# Substitutions in a minibinder against an insect elongation factor EFG domain-containing protein

The target is an elongation factor EFG domain-containing protein from Endopterygota.

Target sequence: MLEEAGLVLLEPIMQLEIVTPELHSASVIGDLGRRRAEIQEITLRKSDKIIRSLTPLSELLGYATKLRILTSGTGNFSLEFDSYRRMTCSDEQEAIRNITGF

Starting minibinder: RSEEERRELALRHLLLLFLILAEAADIDVDEDELREAVREAIAEPYPEEFVYEDGDFTISARATEDGLIEARITNRETGNSATGKMPRVDQ

Backbone model:
């Protein structure tokens, strides 16, 4: 089998930093749970929550729109690469199809 | 052979990053045009700064001291911007 030779499809895991007013933070945190995010740190700066998580890059397509809705336009985010992670079997099959479809 | 596949995968992941950043900057981009801009942003030896401008947005990229590429997309009409960092595509 192709993947048994040590070649695996990797996905980028991003350090996602979100800055949002405290009143929207619960909605933001709830949404992150749906995106395979691993929350690393939550800090409070004045009236803003700063949420740092590790989130697969593919889960963040469309995220800007969702965050805008969740925070009524007041939240923002930034991304920095963290690492590559080995994909699950089902995610790997879907990703292979998408990448080789070019 | 395998190296070419990894390079192409890395470029596709960087394109995903820029699509996410463009959405964050409220930019409606043509994916093919964005792909070309991303290829140009990473095509030359770093640490040089690369800037690509369109009437609606600016893409800039630069190498960081830790060997990553720092990317920024700015919506020129609204002033919104988004940033991200990714590994260089070294080939």
């Amino acid at each position: 089998m192709l993947e048994e030779a040590g070649l695996v499809l990797l996905e980028p895991i991003m350090q996602l930093e979100i800055v949002t007013p405290e009143l929207h933070s619960a909605s933001v945190i709830g949404d992150l749970g749906r995106r395979r995010a691993e929350i690393q740190e939550i800090t409070l700066r004045k009236s803003d929550k700063i949420i740092r998580s590790l989130t697969p890059l593919s889960e963040l397509l469309g995220y800007a729109t969702k965050l805008r809705i969740l925070t009524s336009g007041t939240g923002n985010f930034s991304l920095e690469f963290d690492s590559y992670r080995r994909m699950t079997c089902s995610d790997e099959q879907e990703a292979i199809r998408n990448i080789t479809g070019f | 052979r395998s190296e070419e596949e990894r390079r192409e995968l890395a470029l596709r992941h960087l394109l995903l990053l820029f699509l996410i950043l463009a959405e964050a900057a409220d930019i409606d981009v043509d994916e093919d045009e964005l792909r070309e801009a991303v290829r140009e942003a990473i095509a030359e030896p770093y640490p040089e700064e690369f800037v690509y401008e369109d009437g609606d947005f600016t893409i800039s990229a630069r190498a960081t001291e830790d060997g990553l590429i720092e990317a920024r997309i700015t919506n020129r009409e609204t002033g919104n911007s988004a940033t991200g960092k990714m590994p260089r595509v070294d080939q």

All structures and outcomes below are computed rather than measured, so real binding may differ.

Design 1. I20W replaces the binder's Ile20, which sits in its first helix against target Leu57, Leu60, Leu61 and Phe77. Does it impair predicted binding? Result: Yes, severely. The model finds no reliable placement for the binder, probably because the bulky indole cannot fit the hydrophobic hollow that holds isoleucine. The starting design remains the lead.

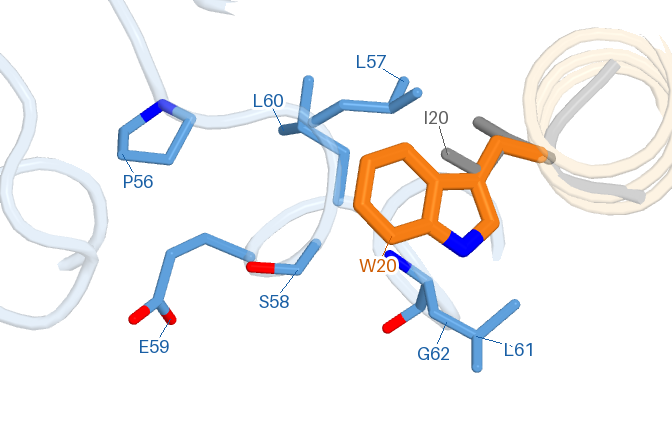
I20W laid onto the earlier pose beside target Leu57, Leu60 and Leu61, with the old side chain gray, the new one orange and target residues blue. Only one of the repeated predictions is pictured each time, with dashes for its possible hydrogen bonds; the description keeps to bonds found in a majority of the models.

Design 2. L9M changes the binder's Leu9, a first-helix residue resting on the target's own Leu9 and Ile99. In which direction does it push predicted binding? Result: Upward. Methionine only grazes target Leu9 and Leu10, so the contacts do not explain the gain, though a flexible hydrophobic chain may settle more easily here. L9M is carried forward in the current lead.

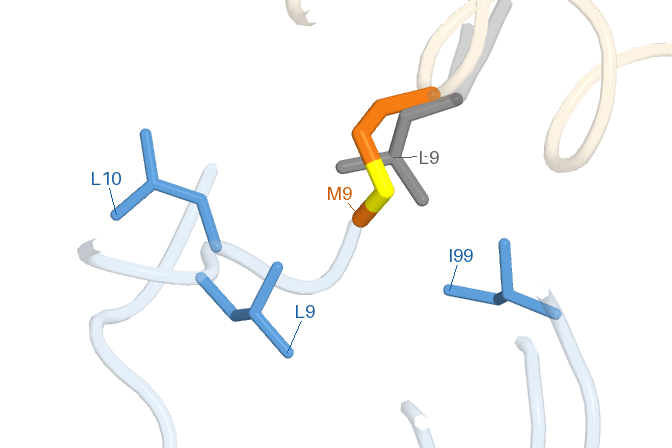
L9M with target Leu9, Leu10 and Ile99.

Design 3. G84A and P87A come together. The binder's Gly84, in its fourth strand, hardly reaches target Leu79, while Pro87, in the following loop, lies against target Phe81 and Tyr84. Is this variant predicted to be a stronger binder than the current lead, or a weaker one? Result: A stronger binder. Ala84 now packs against Leu79, and Ala87 retains both aromatic neighbors. The added methyl at position 84 may fill a small gap, but neither substitution can be credited alone. Both are kept.

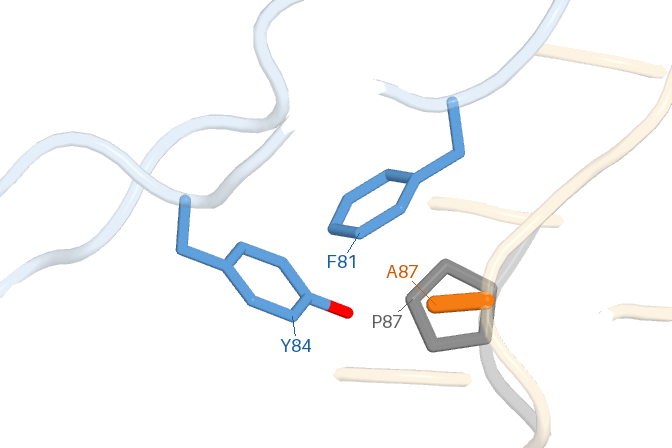
P87A with target Phe81 and Tyr84.

Design 4. E23D shortens an acidic side chain in the binder's first helix. Glu23 lies against target Gly62, Ala64 and Thr65, and hydrogen-bonds to the Gly62 and Thr65 backbone, the Thr65 side chain and, through its own backbone, Arg68. Does the substitution impair predicted binding? Result: No, it improves it. Asp23 stays against Gly62 and Ala64 and bonds to the backbone of Tyr63, Ala64 and Thr65, plus the Thr65 side chain. The shorter carboxylate appears well placed to cap the start of this target helix, where backbone NH groups need partners. E23D joins the current lead.

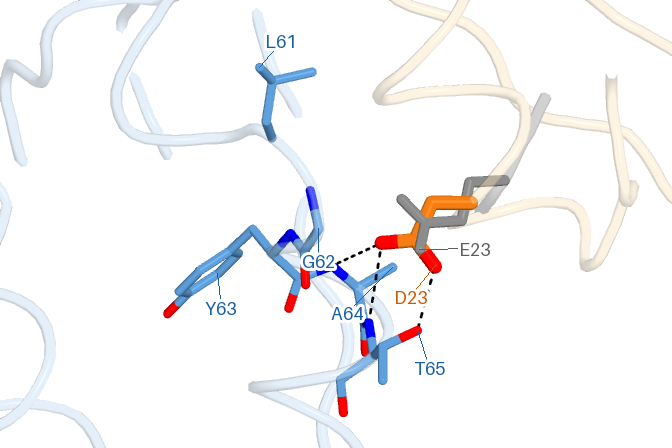
E23D with target residues Leu61 through Thr65.

Design 5. E5F puts an aromatic ring in place of the binder's Glu5, which lies early in the first helix and has no lasting target contact. Which way does predicted binding move? Result: Downward. Phe5 merely brushes target Leu9, and the binder's Met9 loses the packing against target Leu10 that it has in the current lead. The ring seems to disturb a neighbor while burying little of itself, and it is dropped.

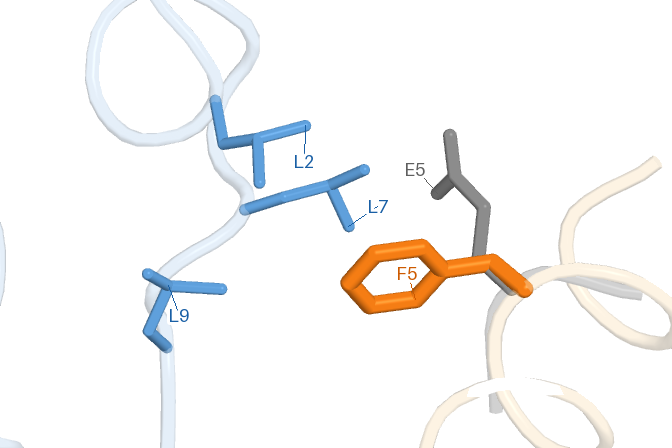
E5F with target Leu2, Leu7 and Leu9.

Design 6. R1P alters the binder's first residue, which makes no consistent contact with the target. Which better describes the variant in the model: a stronger binder than the current lead, or a weaker one? Result: Neither; it is predicted to bind about equally. Pro1 is also out of contact, so this end probably contributes little. The lead is unchanged.

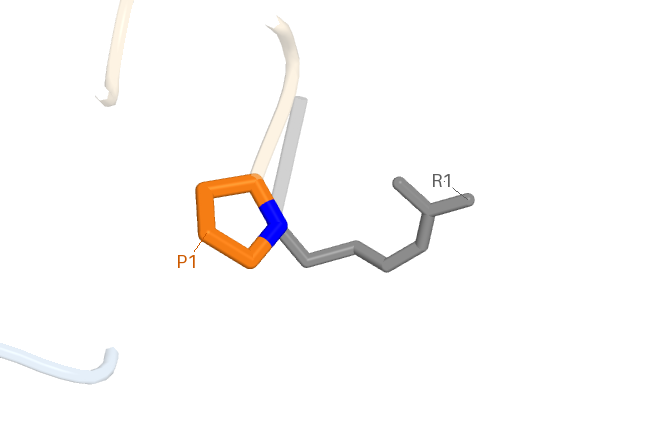
R1P, with no target residue close enough to be drawn.

Design 7. A24I enlarges the binder's Ala24, a first-helix residue that meets target Phe77. Does it impair predicted binding? Result: Yes. Ile24 touches target Ala64 as well as Phe77, and the binder's Ala87 and Val89 gain backbone hydrogen bonds to target Tyr84. However, the binder's Ile20 comes away from Phe77, and its Ala84 from target Leu79. The branched side chain probably props apart packing that matters more than the additions. Ala24 stays.

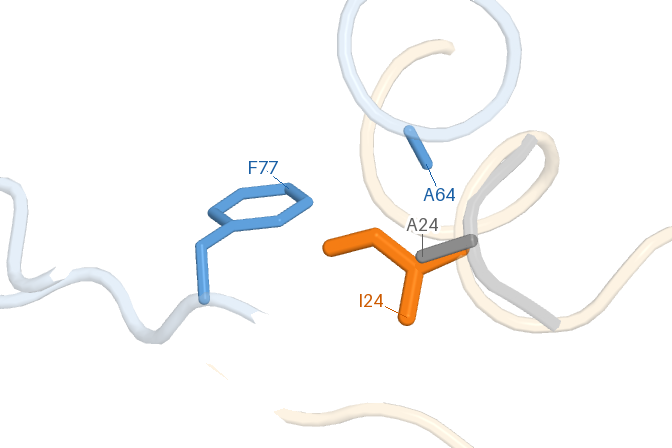
A24I with target Ala64 and Phe77.

Design 8. R12Y replaces the binder's Arg12, which leans from the first helix onto target Ile99. In which direction does it push predicted binding? Result: Nowhere; it stays about level. Tyr12 keeps the Ile99 contact and both packs against and hydrogen-bonds to target Asn98. Either side chain can apparently cover Ile99, and the added bond brings no evident benefit. The current lead keeps Arg12.

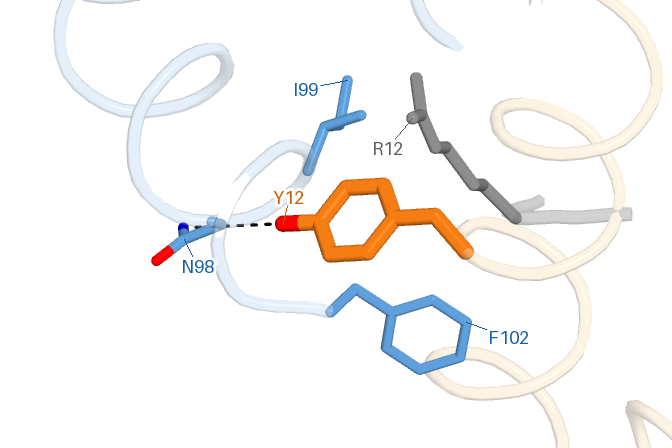
R12Y with target Asn98, Ile99 and Phe102.

Design 9. D23T and A84Y alter the binder's Asp23, which hydrogen-bonds to target Tyr63, Ala64 and Thr65, and its Ala84, which sits against target Leu79. Should we expect a stronger binder than the current lead, or a weaker one? Result: A much weaker one is predicted, with no dependable docking arrangement. Threonine lacks the carboxylate that caps the helix, and tyrosine may overfill the space beside Leu79. Either or both could be responsible, and neither is kept.

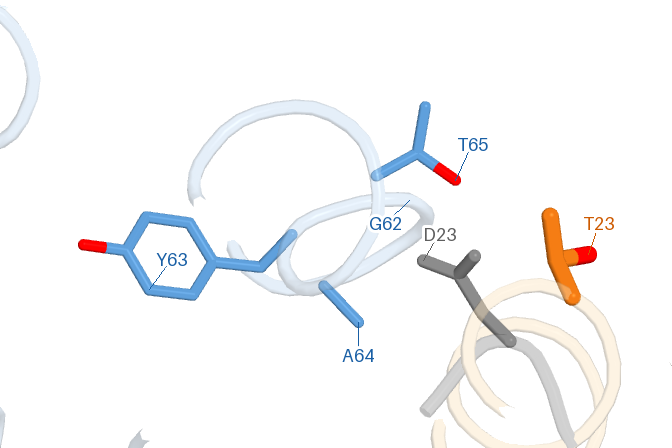
D23T laid onto the earlier pose, with target Gly62, Tyr63, Ala64 and Thr65.

Design 10. A84L and A87D replace two binder alanines, the first touching target Leu79 and the second target Phe81 and Tyr84. Does the pair impair predicted binding? Result: Yes, greatly, and the model cannot settle on a complex. Leucine may crowd the strand, while aspartate would press a charge against aromatic rings. Their effects cannot be separated, and both alanines remain.

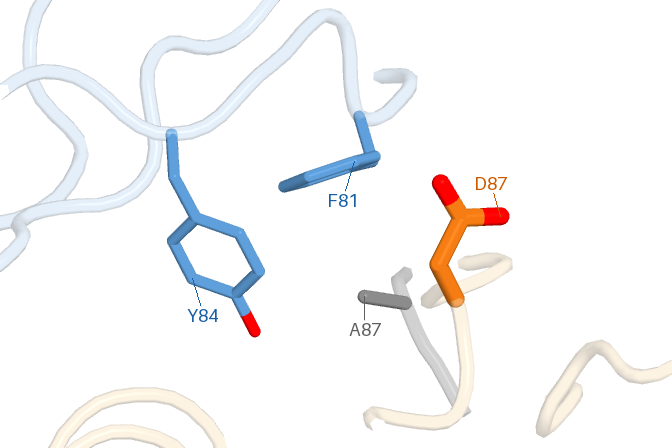
A87D laid onto the earlier pose, with target Phe81 and Tyr84.

Design 11. A41L enlarges Ala41 in the binder's second helix, a residue without regular target contact. In which direction does it push predicted binding? Result: It stays roughly where it was. Leu41 does not engage the target either. The binder's Ala24 gains a backbone hydrogen bond to target Arg68 while its Asp23 loses the one to target Tyr63, with no apparent net effect. The lead stands.

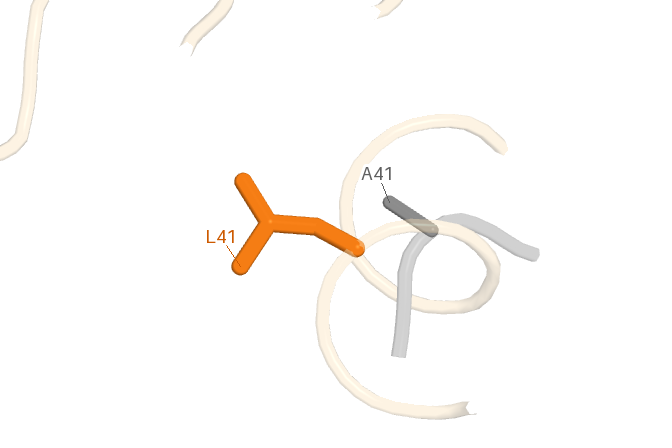
A41L, with no target residue near enough to be shown.

Design 12. I20F and D66N are combined. The binder's Ile20 nestles among target Leu57, Leu60, Leu61 and Phe77, and its loop residue Asp66 lies near the similarly charged target Glu80. Is the variant modelled as a stronger or a weaker binder than the current lead? Result: A weaker one. Asn66 removes the charge repulsion, and Phe20 exchanges Leu61 for target Leu79. The binder gains contacts with target Tyr84, but its Leu19, Ala24 and Ala84 lose their packing on Leu61, Phe77 and Leu79, respectively. Crowding by the ring would agree with I20W, although neither substitution here is tested alone. Both are discarded.

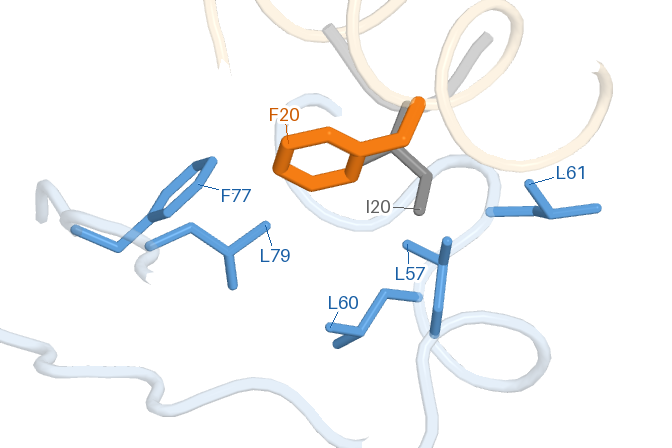
I20F with target Leu57, Leu60, Leu61, Phe77 and Leu79.

Design 13. G55D adds a negative charge at Gly55, a binder loop position with no stable target contact. Does it impair predicted binding? Result: No; binding is expected to remain about the same. Asp55 also stays clear of the target, which likely accounts for the tolerance. The lead keeps Gly55.

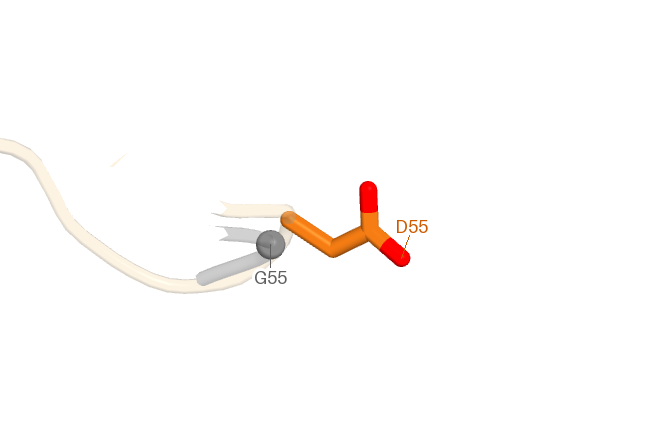
G55D, with no target residue within drawing range.

Design 14. Y46R exchanges an aromatic side chain for a basic one at Tyr46, in a binder loop that has no persistent target contact here. Which way does it push predicted binding? Result: Neither way to any clear degree. Arg46 finds no partner on the target, so its charge presumably matters little. It is not adopted.

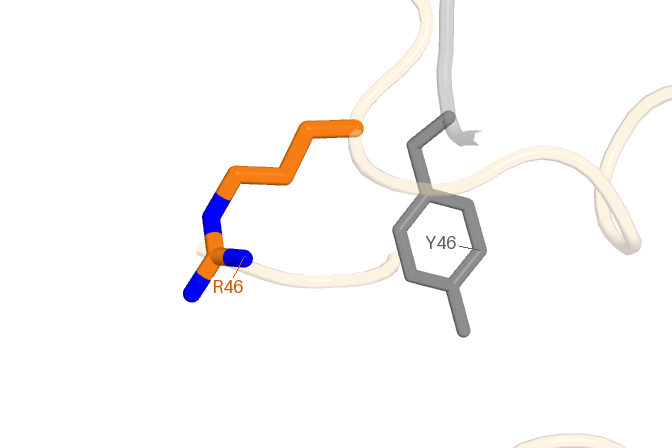
Y46R, with no target residue close enough to appear.

Design 15. L16R and L19Y change two leucines in the binder's first helix. Leu16 rests on target Leu57 and Ser58, and Leu19 on target Leu61. Which does the model suggest: a stronger binder than the current lead, or a weaker one? Result: A far weaker one, with no trustworthy bound position. Burying arginine's charge against Leu57 is probably costly, and tyrosine may be too large beside Leu61, but the pair does not reveal each one's share. Both leucines stay.

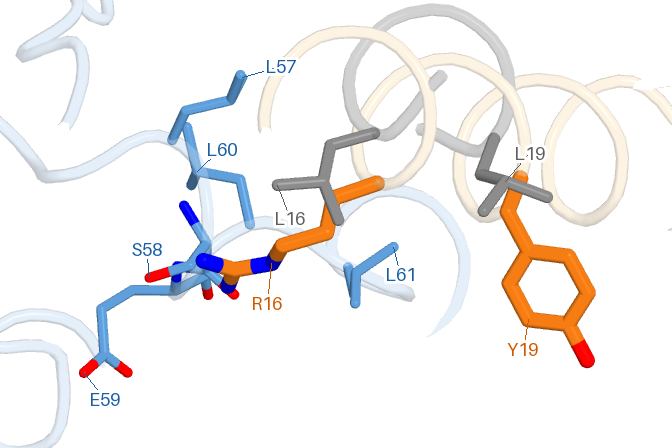
L16R and L19Y laid onto the earlier pose, with target residues Leu57 through Leu61.

Design 16. L16H alone replaces the binder's Leu16, the neighbor of target Leu57 and Ser58. Does it impair predicted binding? Result: Yes, sharply. His16 touches target Leu57, Leu61 and Phe102, while the binder's Met9 loses target Leu10. A polar ring probably sits poorly among these hydrophobic side chains, in keeping with the arginine variant. Leu16 is retained.

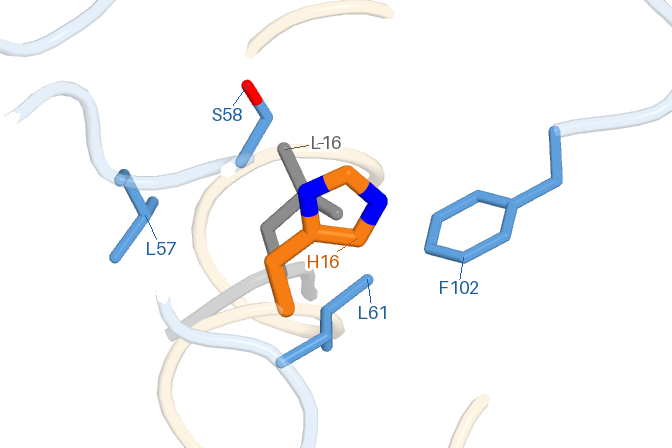
L16H with target Leu57, Ser58, Leu61 and Phe102.

Design 17. D23Q puts a longer, neutral amide in place of the binder's Asp23, the hydrogen-bonding partner of target Tyr63, Ala64 and Thr65. In which direction does it push predicted binding? Result: Downward. Gln23 makes only a bond to the backbone of target Gly62, and the binder's Leu19 slips off target Leu61. Together with the glutamate comparison, this suggests that both short reach and negative charge help here. Asp23 remains.

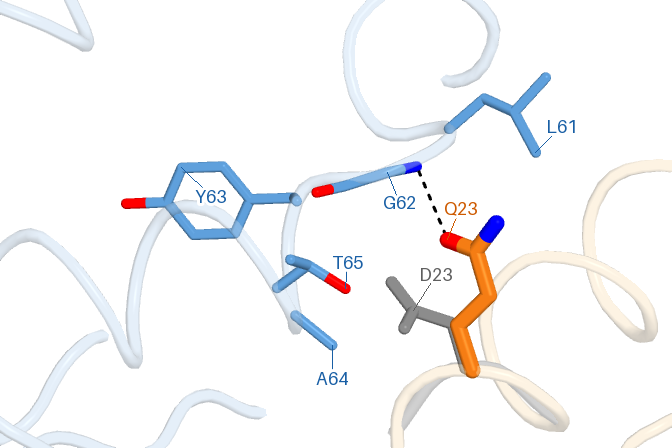
D23Q with target Leu61, Gly62, Tyr63, Ala64 and Thr65.

Design 18. A84I enlarges the binder's Ala84, the strand residue facing target Leu79. Is the variant predicted to bind more strongly than the current lead, or more weakly? Result: Much more weakly. Ile84 reaches target Met14 as well as Leu79, but the binder shifts. Its Lys85 loses the backbone pairing with Leu79 and its Ile20 leaves target Phe77, despite a new bond from Ala87 to target Tyr84. Extra bulk likely pries the strands apart, which also fits the tyrosine and leucine variants. Ala84 is kept.

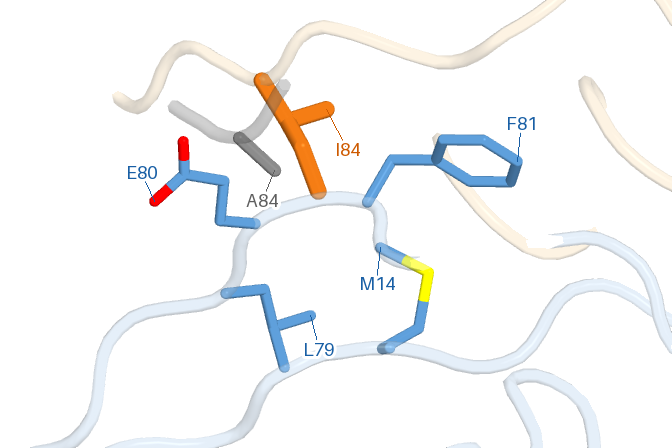
A84I with target Met14, Leu79, Glu80 and Phe81.

Design 19. M9L and R12Y replace the binder's Met9, which lies against target Leu10, and its Arg12, which covers target Ile99. Does the combination impair predicted binding? Result: Yes. The binder's Leu9 only skims Leu10, and Tyr12 holds no lasting contact. Since R12Y alone makes little difference and L9M alone helps, the return to leucine is the likelier cause, though the two may interact. Neither is carried forward.

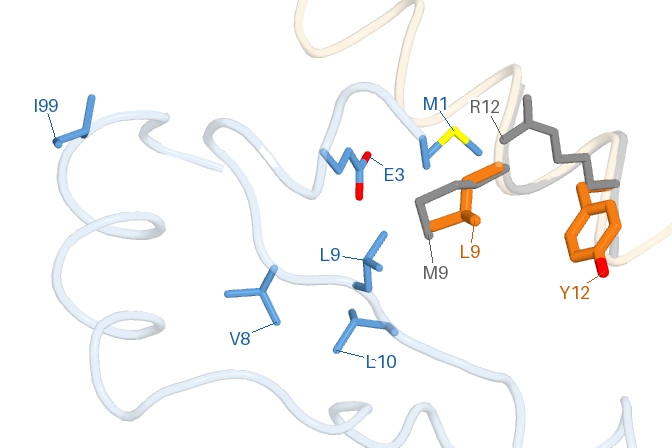
M9L and R12Y with target Val8, Leu9, Leu10 and Ile99 among the residues drawn.

The best design overall is design 4, which carries L9M, E23D, G84A and P87A. It is predicted to bind far better than the starting design, with a confidently modelled interface.

Final sequence: RSEEERREMALRHLLLLFLILADAADIDVDEDELREAVREAIAEPYPEEFVYEDGDFTISARATEDGLIEARITNRETGNSATAKMARVDQ

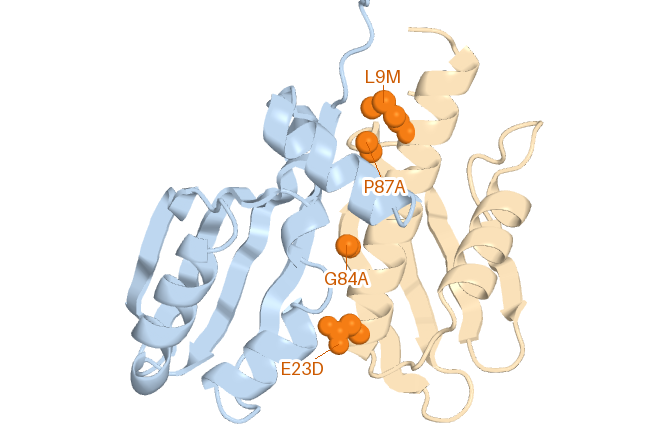
The whole final complex, with the target pale blue, the binder pale orange and side chains that differ from the start as orange spheres.

The predictions favor a binder that brings a helix and a strand to this target. Along the helix, they favor aliphatic side chains at binder Leu16, Leu19 and Ile20 to cover target Leu57, Leu60, Leu61 and Phe77, with a small Ala24 alongside. Binder position 23 does best with aspartate, hydrogen-bonded to target Tyr63 through Thr65. Methionine is preferred to leucine at binder position 9, near target Leu10, while position 12 accepts arginine or tyrosine in an otherwise unchanged lead.

Along the strand, the favored design pairs the backbone of binder Lys85 with target Leu79 and Phe81, and sets Met86 against target Pro12, Met14 and Phe81. Alanines at binder positions 84 and 87, introduced together, let it lie close to the target.

The predictions argue against bulk at binder positions 24 and 84, aromatic rings at 5 and 20, polar groups at 16, and longer or neutral replacements for Asp23, with some of this evidence coming from paired substitutions. The changes tried at binder positions 1, 41, 46 and 55 make little difference. Overall, the model favors preserving the snug hydrophobic fit, helix cap and strand pairing over adding contacts with larger side chains.